# Refining an antibody Fv against RsfS

The starting design is an antibody Fv that sits across a strand-and-loop surface of RsfS, a bacterial ribosomal silencing factor, and reaches a neighboring helical stretch. All structures and binding outcomes here are computed, not measured.

Target sequence: MDSKEKALKTAEFLHDKKAQDIKILELKELTIITDYFVICSAESTTQVKALAEYLQETMQQEGYKLYGIEGFSHAHWVLMDYGDVIVHIFLEETRRYYDLERLWLDAPRIQIEKITSDKSRAVYR

Starting design: VH: EVQLVESGGGLVQPGGSLRLSCAASGFDIEYYFIHWVRQAPGKGLEWVAYIRLAKSTTDYADSVKGRFTISADTSKNTAYLQMNSLRAEDTAVYYCSRYRIVLLGSLVGDYWGQGTLVTVSS VL: DIQMTQSPSSLSASVGDRVTITCRASQAIRHLLAWYQQKPGKAPKLLIYAASTLQSGVPSRFSGSGSGTDFTLTISSLQPEDFATYYCQSVAKSFTFGQGTKVEIK

A model of the two together, with the target as the first chain:
């Protein structure tokens, strides 16, 4: 399984569920922890939980195994471990406070907004 | 009640081989990293190897690369450390530890076994 | 491999003292550093992860700081149960431990 394809798929699912400001960071050459971070924001803890639950459901349907979930009950920052992709779902204020992206400033970014916008415009439900 | 129990330590001659086991209970090793960390008598901690089943990856400290092999058997929920071409400097208590990914994208050893002693001596 | 250098190798302190232990990485490791406590005959115990985040159940007198290459563990008011050996560990590209700092009763 191509880890970049998995990262793009998680971003697509999060976008479909109205996650905000989705970023993909490439970590392959920087750490052994994972290949990609997928980072997004939500406006409320209710939306954070909804995003996590939706992603878990859609990823399970695609056959991707969830290895761990952290922070779900408090829902200010939920981490979802899919092995070669780790998803971070933040309450917006928490994302700004911890500034995870600055901690990984030297990681290449994938330009996701163009890709998810094109797919979002094509999907009507 | 997460537990890790090491076994298989003992006395072995230089050049010999030994296989250590790390039996896990209370969690599935498939979802975590399993690390081996050793401590020579009166010395500090030395990381030896890890296995991560989620990515089918392993890595080793330079001091053991080519001589040690880490593996796991999910049906027995057990990790192993095969130690070949043993040397006197490999004498240590060997711990296995569960490592997990935590917030901020870091990694921690949150549970450790009691250790098993390996003595390499003629 | 990343080398981790702790300072000092040992120290003597009294109950109530402020204790500072430093750890230097040979390469930048961002915030990817953990601190462990080990008492004689026991396995290590996690204290701090991600350089400055206190593990659940660890007393608030323990704190960590730093990023990049230079890190500090501080015990604000040493207690009798804090006499132990402390280790930093990189969790970036490799999992190297520092050589340890033994904190002894004065």
């Amino acid at each position: 399984m191509d880890s970049k394809e998995k990262a793009l798929k998680t971003a697509e699912f999060l976008h479909d569920k109205k996650a905000q400001d989705i970023k993909i960071l490439e970590l392959k050459e920087l750490t052994i922890i994972t290949d990609y971070f997928v980072i997004c924001s939500a406006e409320s803890t209710t939306q954070v939980k909804a995003l996590a639950e939706y992603l878990q459901e859609t990823m399970q349907q695609e056959g991707y195994k969830l290895y761990g979930i952290e922070g779900f009950s408090h829902a200010h920052w939920v981490l979802m471990d899919y092995g070669d992709v780790i998803v971070h779902i933040f309450l917006e204020e928490t994302r700004r406070y911890y500034d995870l992206e600055r901690l990984w400033l030297d990681a290449p970014r994938i330009q996701i907004e163009k890709i998810t916008s094109d797919k979002s415009r094509a999907v009507y439900r | 009640e997460v537990q890790l129990v090491e076994s298989g330590g003992g006395l072995v001659q230089p050049g010999g081989s030994l296989r250590l086991s790390c039996a896990a209970s209370g969690f599935d090793i498939e979802y975590y990293f399993i690390h081996w960390v050793r401590q020579a008598p009166g010395k500090g901690l030395e990381w030896v190897a890890y296995i991560r089943l989620a990515k089918s990856t392993t890595d080793y400290a330079d001091s053991v690369k080519g001589r040690f092999t880490i593996s796991a058997d999910t049906s027995k929920n057990t990790a192993y450390l095969q130690m070949n071409s043993l040397r006197a400097e490999d004498t240590a208590v060997y711990y296995c530890s569960r490592y997990r990914i935590v917030l901020l994208g870091s990694l921690v050893g949150d549970y450790w076994g009691q250790g098993t002693l390996v003595t390499v001596s003629s | 491999d990343i080398q981790m250098t702790q300072s000092p190798s040992s120290l003597s302190a009294s109950v109530g003292d402020r204790v500072t232990i430093t750890c230097r990485a040979s390469q930048a490791i961002r915030h990817l550093l953990a601190w462990y406590q080990q008492k004689p005959g026991k396995a290590p115990k996690l204290l701090i992860y991600a350089a400055s985040t206190l593990q659940s159940g660890v007393p608030s007198r323990f704190s960590g700081s730093g990023s990049g290459t230079d890190f500090t563990l501080t015990i604000s008011s040493l207690q009798p149960e804090d006499f132990a050996t402390y280790y930093c560990q990189s969790v970036a590209k490799s999992f190297t431990f520092g050589q340890g700092t033994k904190v002894e009763i004065k």

Residues are numbered sequentially along each chain, not by an antibody convention. Heavy-chain CDR-H1 lies by target K65 and Y67, CDR-H2 forms salt bridges with target D35 and D81, and CDR-H3 extends over target I33, W77 and I86. The light chain meets target L30, W104 and D106, and both chains surround target I32.

## Round 1

The substitutions are heavy-chain R52->L and K55->G, with light-chain F95->N. The arginine pairs with target D81 and hydrogen-bonds to the target backbone, the lysine pairs with target D35, and the phenylalanine rests on target I32.

Predicted binding is far weaker, and no reliable pose emerges. Losing positive charges beside acidic residues, along with a hydrophobic contact, probably removes too much anchoring.

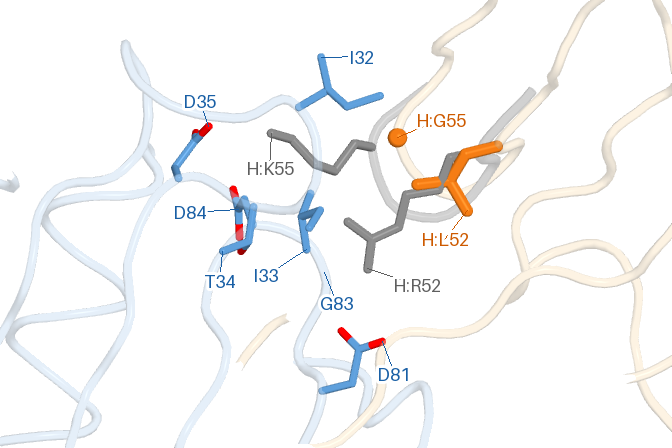
Heavy-chain R52->L and K55->G near target D35 and D81, with old side chains gray, new ones orange and target residues blue. Throughout, dashed lines are the polar contacts of just the one model drawn; the discussion ignores those that don't recur across predictions.

## Round 2

Heavy-chain Y31->H replaces a CDR-H1 tyrosine lying against target K65 and Y67.

The variant outperforms in silico and becomes the running best. Histidine still touches target Y67 and hydrogen-bonds to its backbone, although heavy-chain R100 loses its salt bridge to target E70. Shedding tyrosine's bulk may let the loop settle more comfortably.

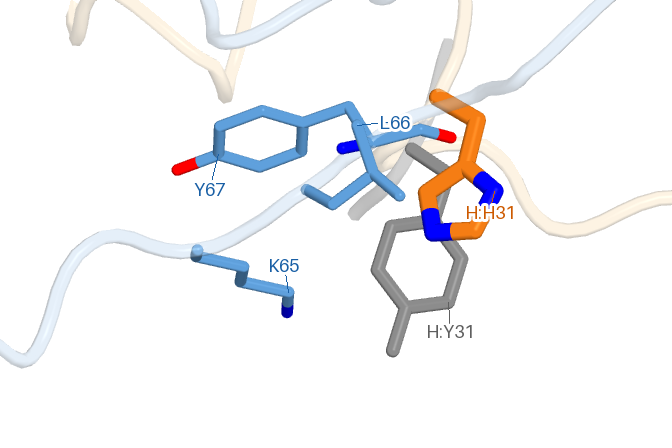
Heavy-chain Y31->H beside target K65, L66 and Y67.

## Round 3

Heavy-chain A54->S adds a hydroxyl to a CDR-H2 residue resting on target Y67.

This is predicted to destabilize the complex and is dropped. Serine keeps the contact, so the cost may lie in partly burying a polar group without a hydrogen-bond partner.

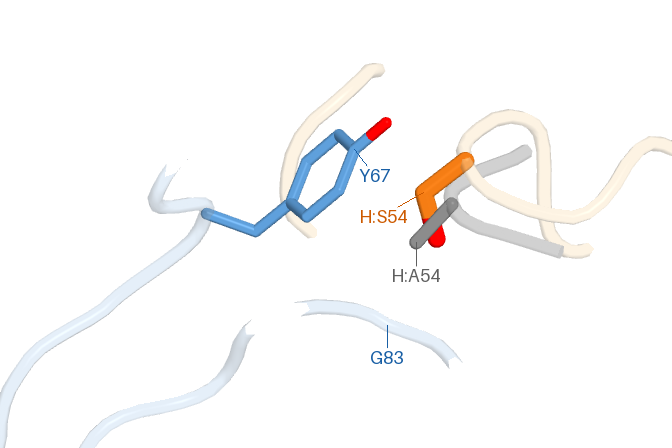
Heavy-chain A54->S with target Y67 and G83.

## Round 4

Heavy-chain V102->T and S106->T accompany light-chain F95->L. The valine has no consistent target contact, the serine grazes target I33, and the phenylalanine meets target I32.

The combination is predicted to bind better and is carried forward whole. Both threonines remain peripheral, while leucine still covers target I32. Heavy-chain F33 gains contact with target I33, and heavy-chain L107 with target I32, though heavy-chain R52 loses its backbone hydrogen bonds. A snugger hydrophobic fit is plausible, but no single substitution can be credited.

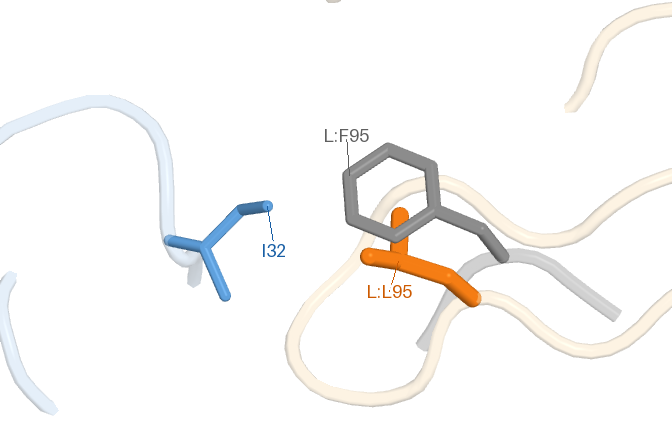
Light-chain F95->L next to target I32.

## Round 5

Heavy-chain L104->Y enlarges a CDR-H3 residue that now only brushes target W77, L100, L103 and W104.

Predicted binding is essentially unchanged, so leucine stays. Tyrosine leans on target Y98, suggesting room for a ring but little reward for it.

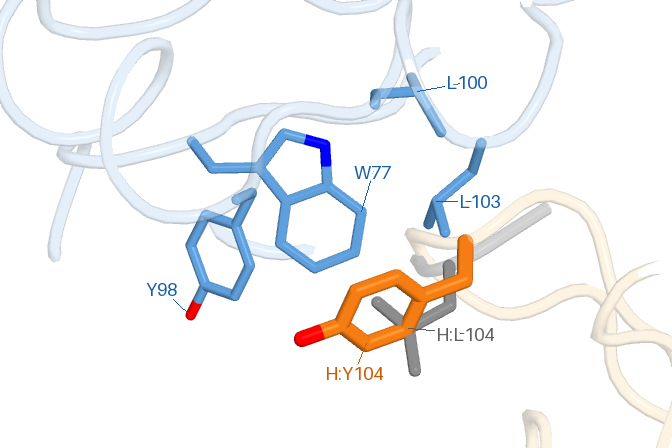
Heavy-chain L104->Y among target W77, Y98, L100 and L103.

## Round 6

Light-chain A92->S alters a CDR-L3 residue at the fringe of target L30, T31 and I32.

The variant is level with the running best by the score and is not kept. Serine makes the same faint contacts, probably too loose for its hydroxyl to matter.

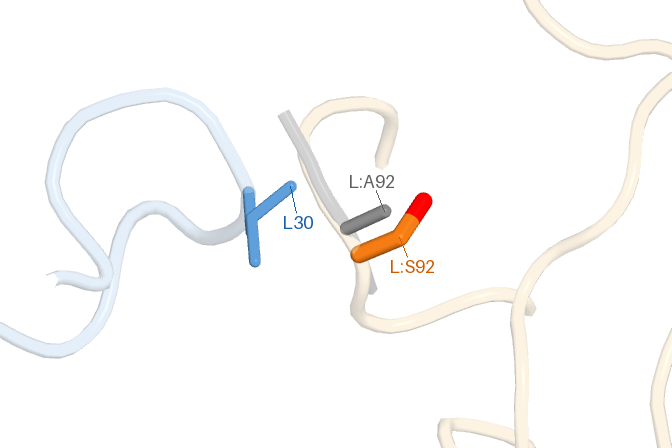
Light-chain A92->S near target L30.

## Round 7

Heavy-chain R52->A and I101->V come with light-chain K93->R. The arginine pairs with target D81, the isoleucine touches target I33 and I86, and the lysine lies along target E29, L30 and T31.

This set underperforms in silico and is discarded. Alanine makes no lasting contact, and the shorter valine no longer reaches target I86. The new light-chain arginine hydrogen-bonds to the backbone of target K28 and T31, apparently without offsetting those losses.

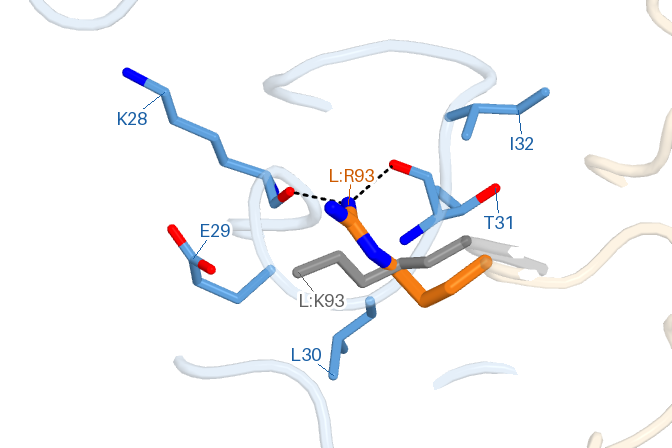
Light-chain K93->R along target residues K28 to I32.

## Round 8

Light-chain R30->K changes a CDR-L1 residue that touches target L30 and W104 and forms a salt bridge with target D106.

The variant is predicted to bind about equally well, and arginine is retained. Lysine loses touch with target L30 but preserves the salt bridge, suggesting that either positive side chain serves.

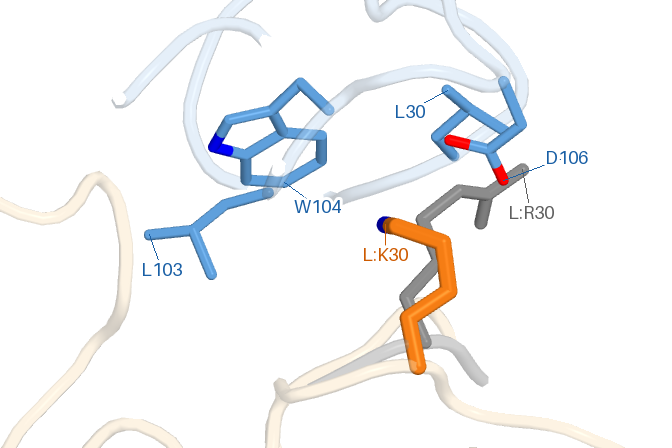
Light-chain R30->K with target L30, L103, W104 and D106.

## Round 9

Heavy-chain L103->E puts a charge in CDR-H3, where leucine contacts target W77 and L79.

The substitution is predicted to stabilize the complex and joins the running best. Glutamate lies against target W77 and Y98, while heavy-chain H31 trades its hold on target Y67 for hydrogen bonds to target E70 and D81. Glutamate forms no salt bridge, and its own contacts do not readily explain the gain.

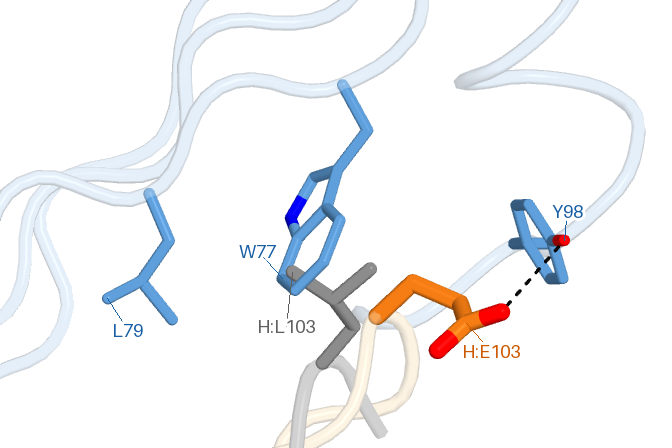
Heavy-chain L103->E near target W77, L79 and Y98.

## Round 10

Heavy-chain E30->D and R52->I are combined with light-chain R30->F. The old residues form salt bridges with target K65, D81 and D106, respectively.

The result is far inferior by the score and is rejected. Aspartate merely skims target Y67, isoleucine skims target I32, and phenylalanine meets target D106 with no charge to offer. The vanished salt bridges are the likely cause, and even the shorter acid fails to keep its partner.

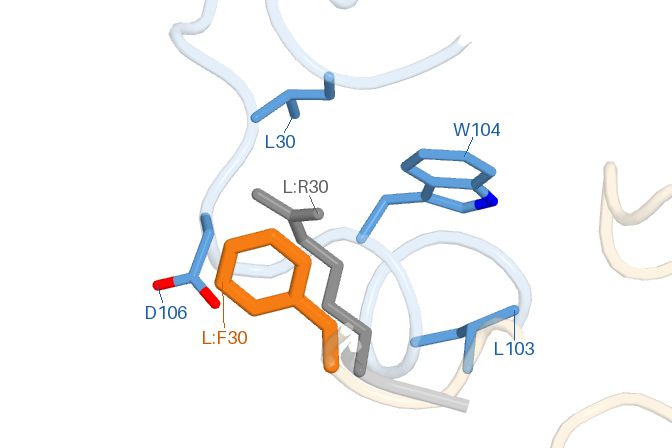
Light-chain R30->F beside target L30, W104 and D106.

## Round 11

The heavy chain receives E30->Q, F33->Q and I101->L. The glutamate pairs with target K65, the phenylalanine covers target I32 and I33, and the isoleucine touches target I33, L79 and I86.

Predicted binding is much weaker, so none is kept. Leucine preserves isoleucine's contacts, but both glutamines engage only faintly. The lost charge pair and aromatic cover are therefore the likelier culprits.

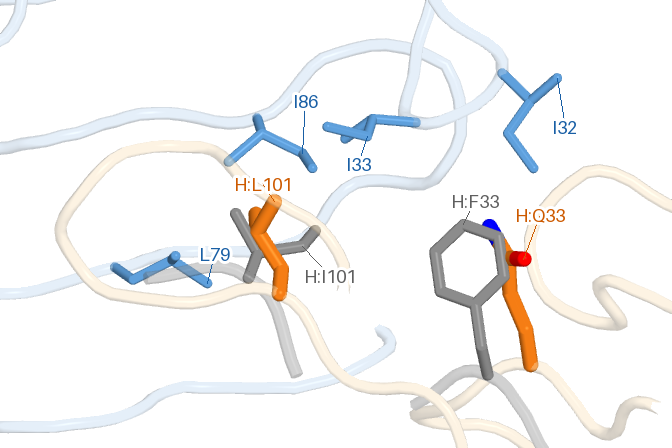
Heavy-chain I101->L and F33->Q with target I32, I33, L79 and I86.

## Round 12

The heavy-chain substitutions are D28->S, Y32->L and A54->D. The aspartate grazes target Y67, the tyrosine lies against target E70, and the alanine rests on target Y67.

Together they are predicted to destabilize the complex severely and are set aside. Serine loses contact, leucine hardly reaches target E70, and the new aspartate sits against target Y67. As with serine in round 3, a polar group at heavy-chain position 54 may be costly, though its share is uncertain.

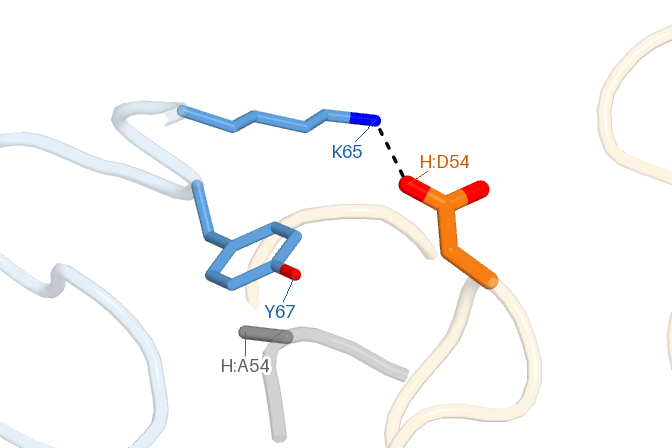
Heavy-chain A54->D near target K65 and Y67, with the old binder overlaid on the new pose.

## Round 13

Heavy-chain H31->G removes a side chain that touches target G68 and hydrogen-bonds to target E70 and D81.

The variant performs about the same in silico, and histidine stays. Glycine makes only glancing contacts, but heavy-chain R100 regains its salt bridge to target E70, perhaps compensating. Histidine's hydrogen bonds thus seem dispensable, and round 2 may mainly reflect the removal of tyrosine.

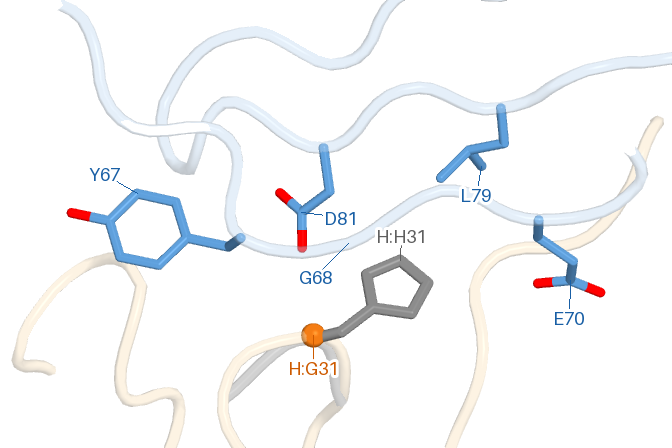
Heavy-chain H31->G with target Y67, G68, E70 and D81.

## Round 14

Heavy-chain I101->K accompanies light-chain L32->M and L95->V. The isoleucine sits among target I33, L79 and I86, and the leucines touch target W104 and I32, respectively.

This variant is predicted to bind far worse and is dropped. Lysine gains backbone hydrogen bonds and a salt bridge to target D81 but abandons target L79 and I86. Methionine keeps target W104, while valine scarcely reaches target I32. The new polar bonds probably cannot repay the lost hydrophobic packing.

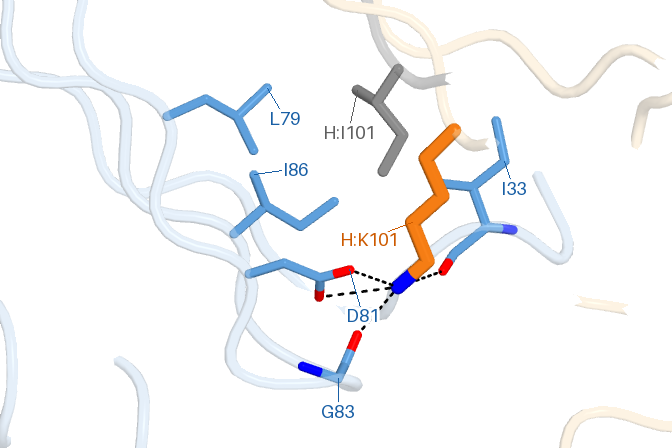
Heavy-chain I101->K among target I33, L79, D81, G83 and I86.

## Round 15

The heavy chain takes F33->M, K55->H and E103->F. The phenylalanine covers target I32 and I33, the lysine pairs with target D35, and the glutamate touches target W77 and Y98.

Predicted binding is weaker, leaving the running best unchanged. Methionine loses target I33, and histidine offers target D35 a hydrogen bond in place of a salt bridge. The new phenylalanine spreads across target E70, W77, V78 and L79, but that broader contact apparently does not compensate.

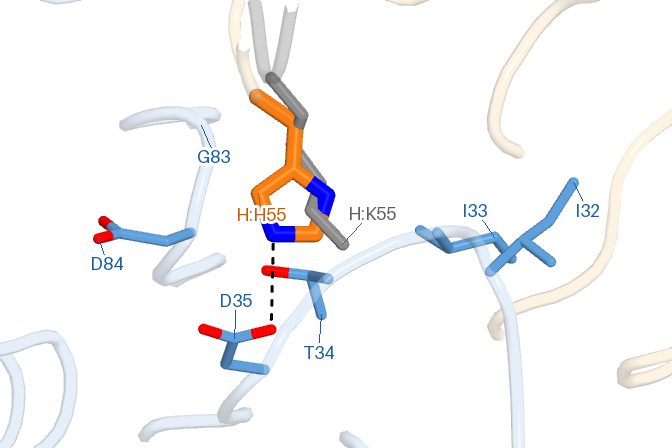
Heavy-chain K55->H near target T34, D35, G83 and D84.

## What RsfS asks of a binder

The overall best is the round 9 design, carrying heavy-chain Y31->H, V102->T, L103->E and S106->T, plus light-chain F95->L. Its interface is confidently modelled, and it is predicted to bind far better than the start.

Final design: VH: EVQLVESGGGLVQPGGSLRLSCAASGFDIEHYFIHWVRQAPGKGLEWVAYIRLAKSTTDYADSVKGRFTISADTSKNTAYLQMNSLRAEDTAVYYCSRYRITELGTLVGDYWGQGTLVTVSS VL: DIQMTQSPSSLSASVGDRVTITCRASQAIRHLLAWYQQKPGKAPKLLIYAASTLQSGVPSRFSGSGSGTDFTLTISSLQPEDFATYYCQSVAKSLTFGQGTKVEIK

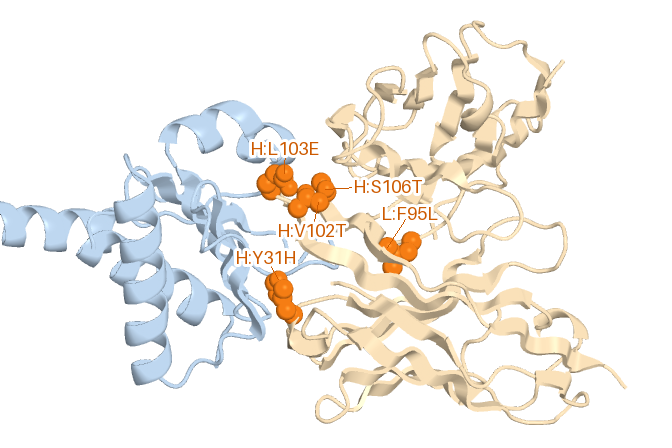
The final complex, with the target pale blue, the binder pale orange and the changed side chains as orange spheres.

The predictions favor hydrophobic cover over target I32, I33, L79 and I86, supplied by heavy-chain F33, Y50, I101 and L107 and light-chain L95. Around this core they favor complementary charges: heavy-chain E30 for target K65, heavy-chain R52 for target D81, heavy-chain K55 for target D35, and arginine or lysine at light-chain position 30 for target D106. Much of this evidence comes from grouped substitutions, so individual contributions remain uncertain.

Single substitutions in the heavy chain favor alanine over serine at position 54, glutamate over leucine at 103, and something smaller than tyrosine at 31. Heavy-chain position 104 and light-chain position 92 tolerate the changes tried. The predictions argue against breaking the salt bridges, shortening the core side chains or making them polar, even when new hydrogen bonds appear in exchange.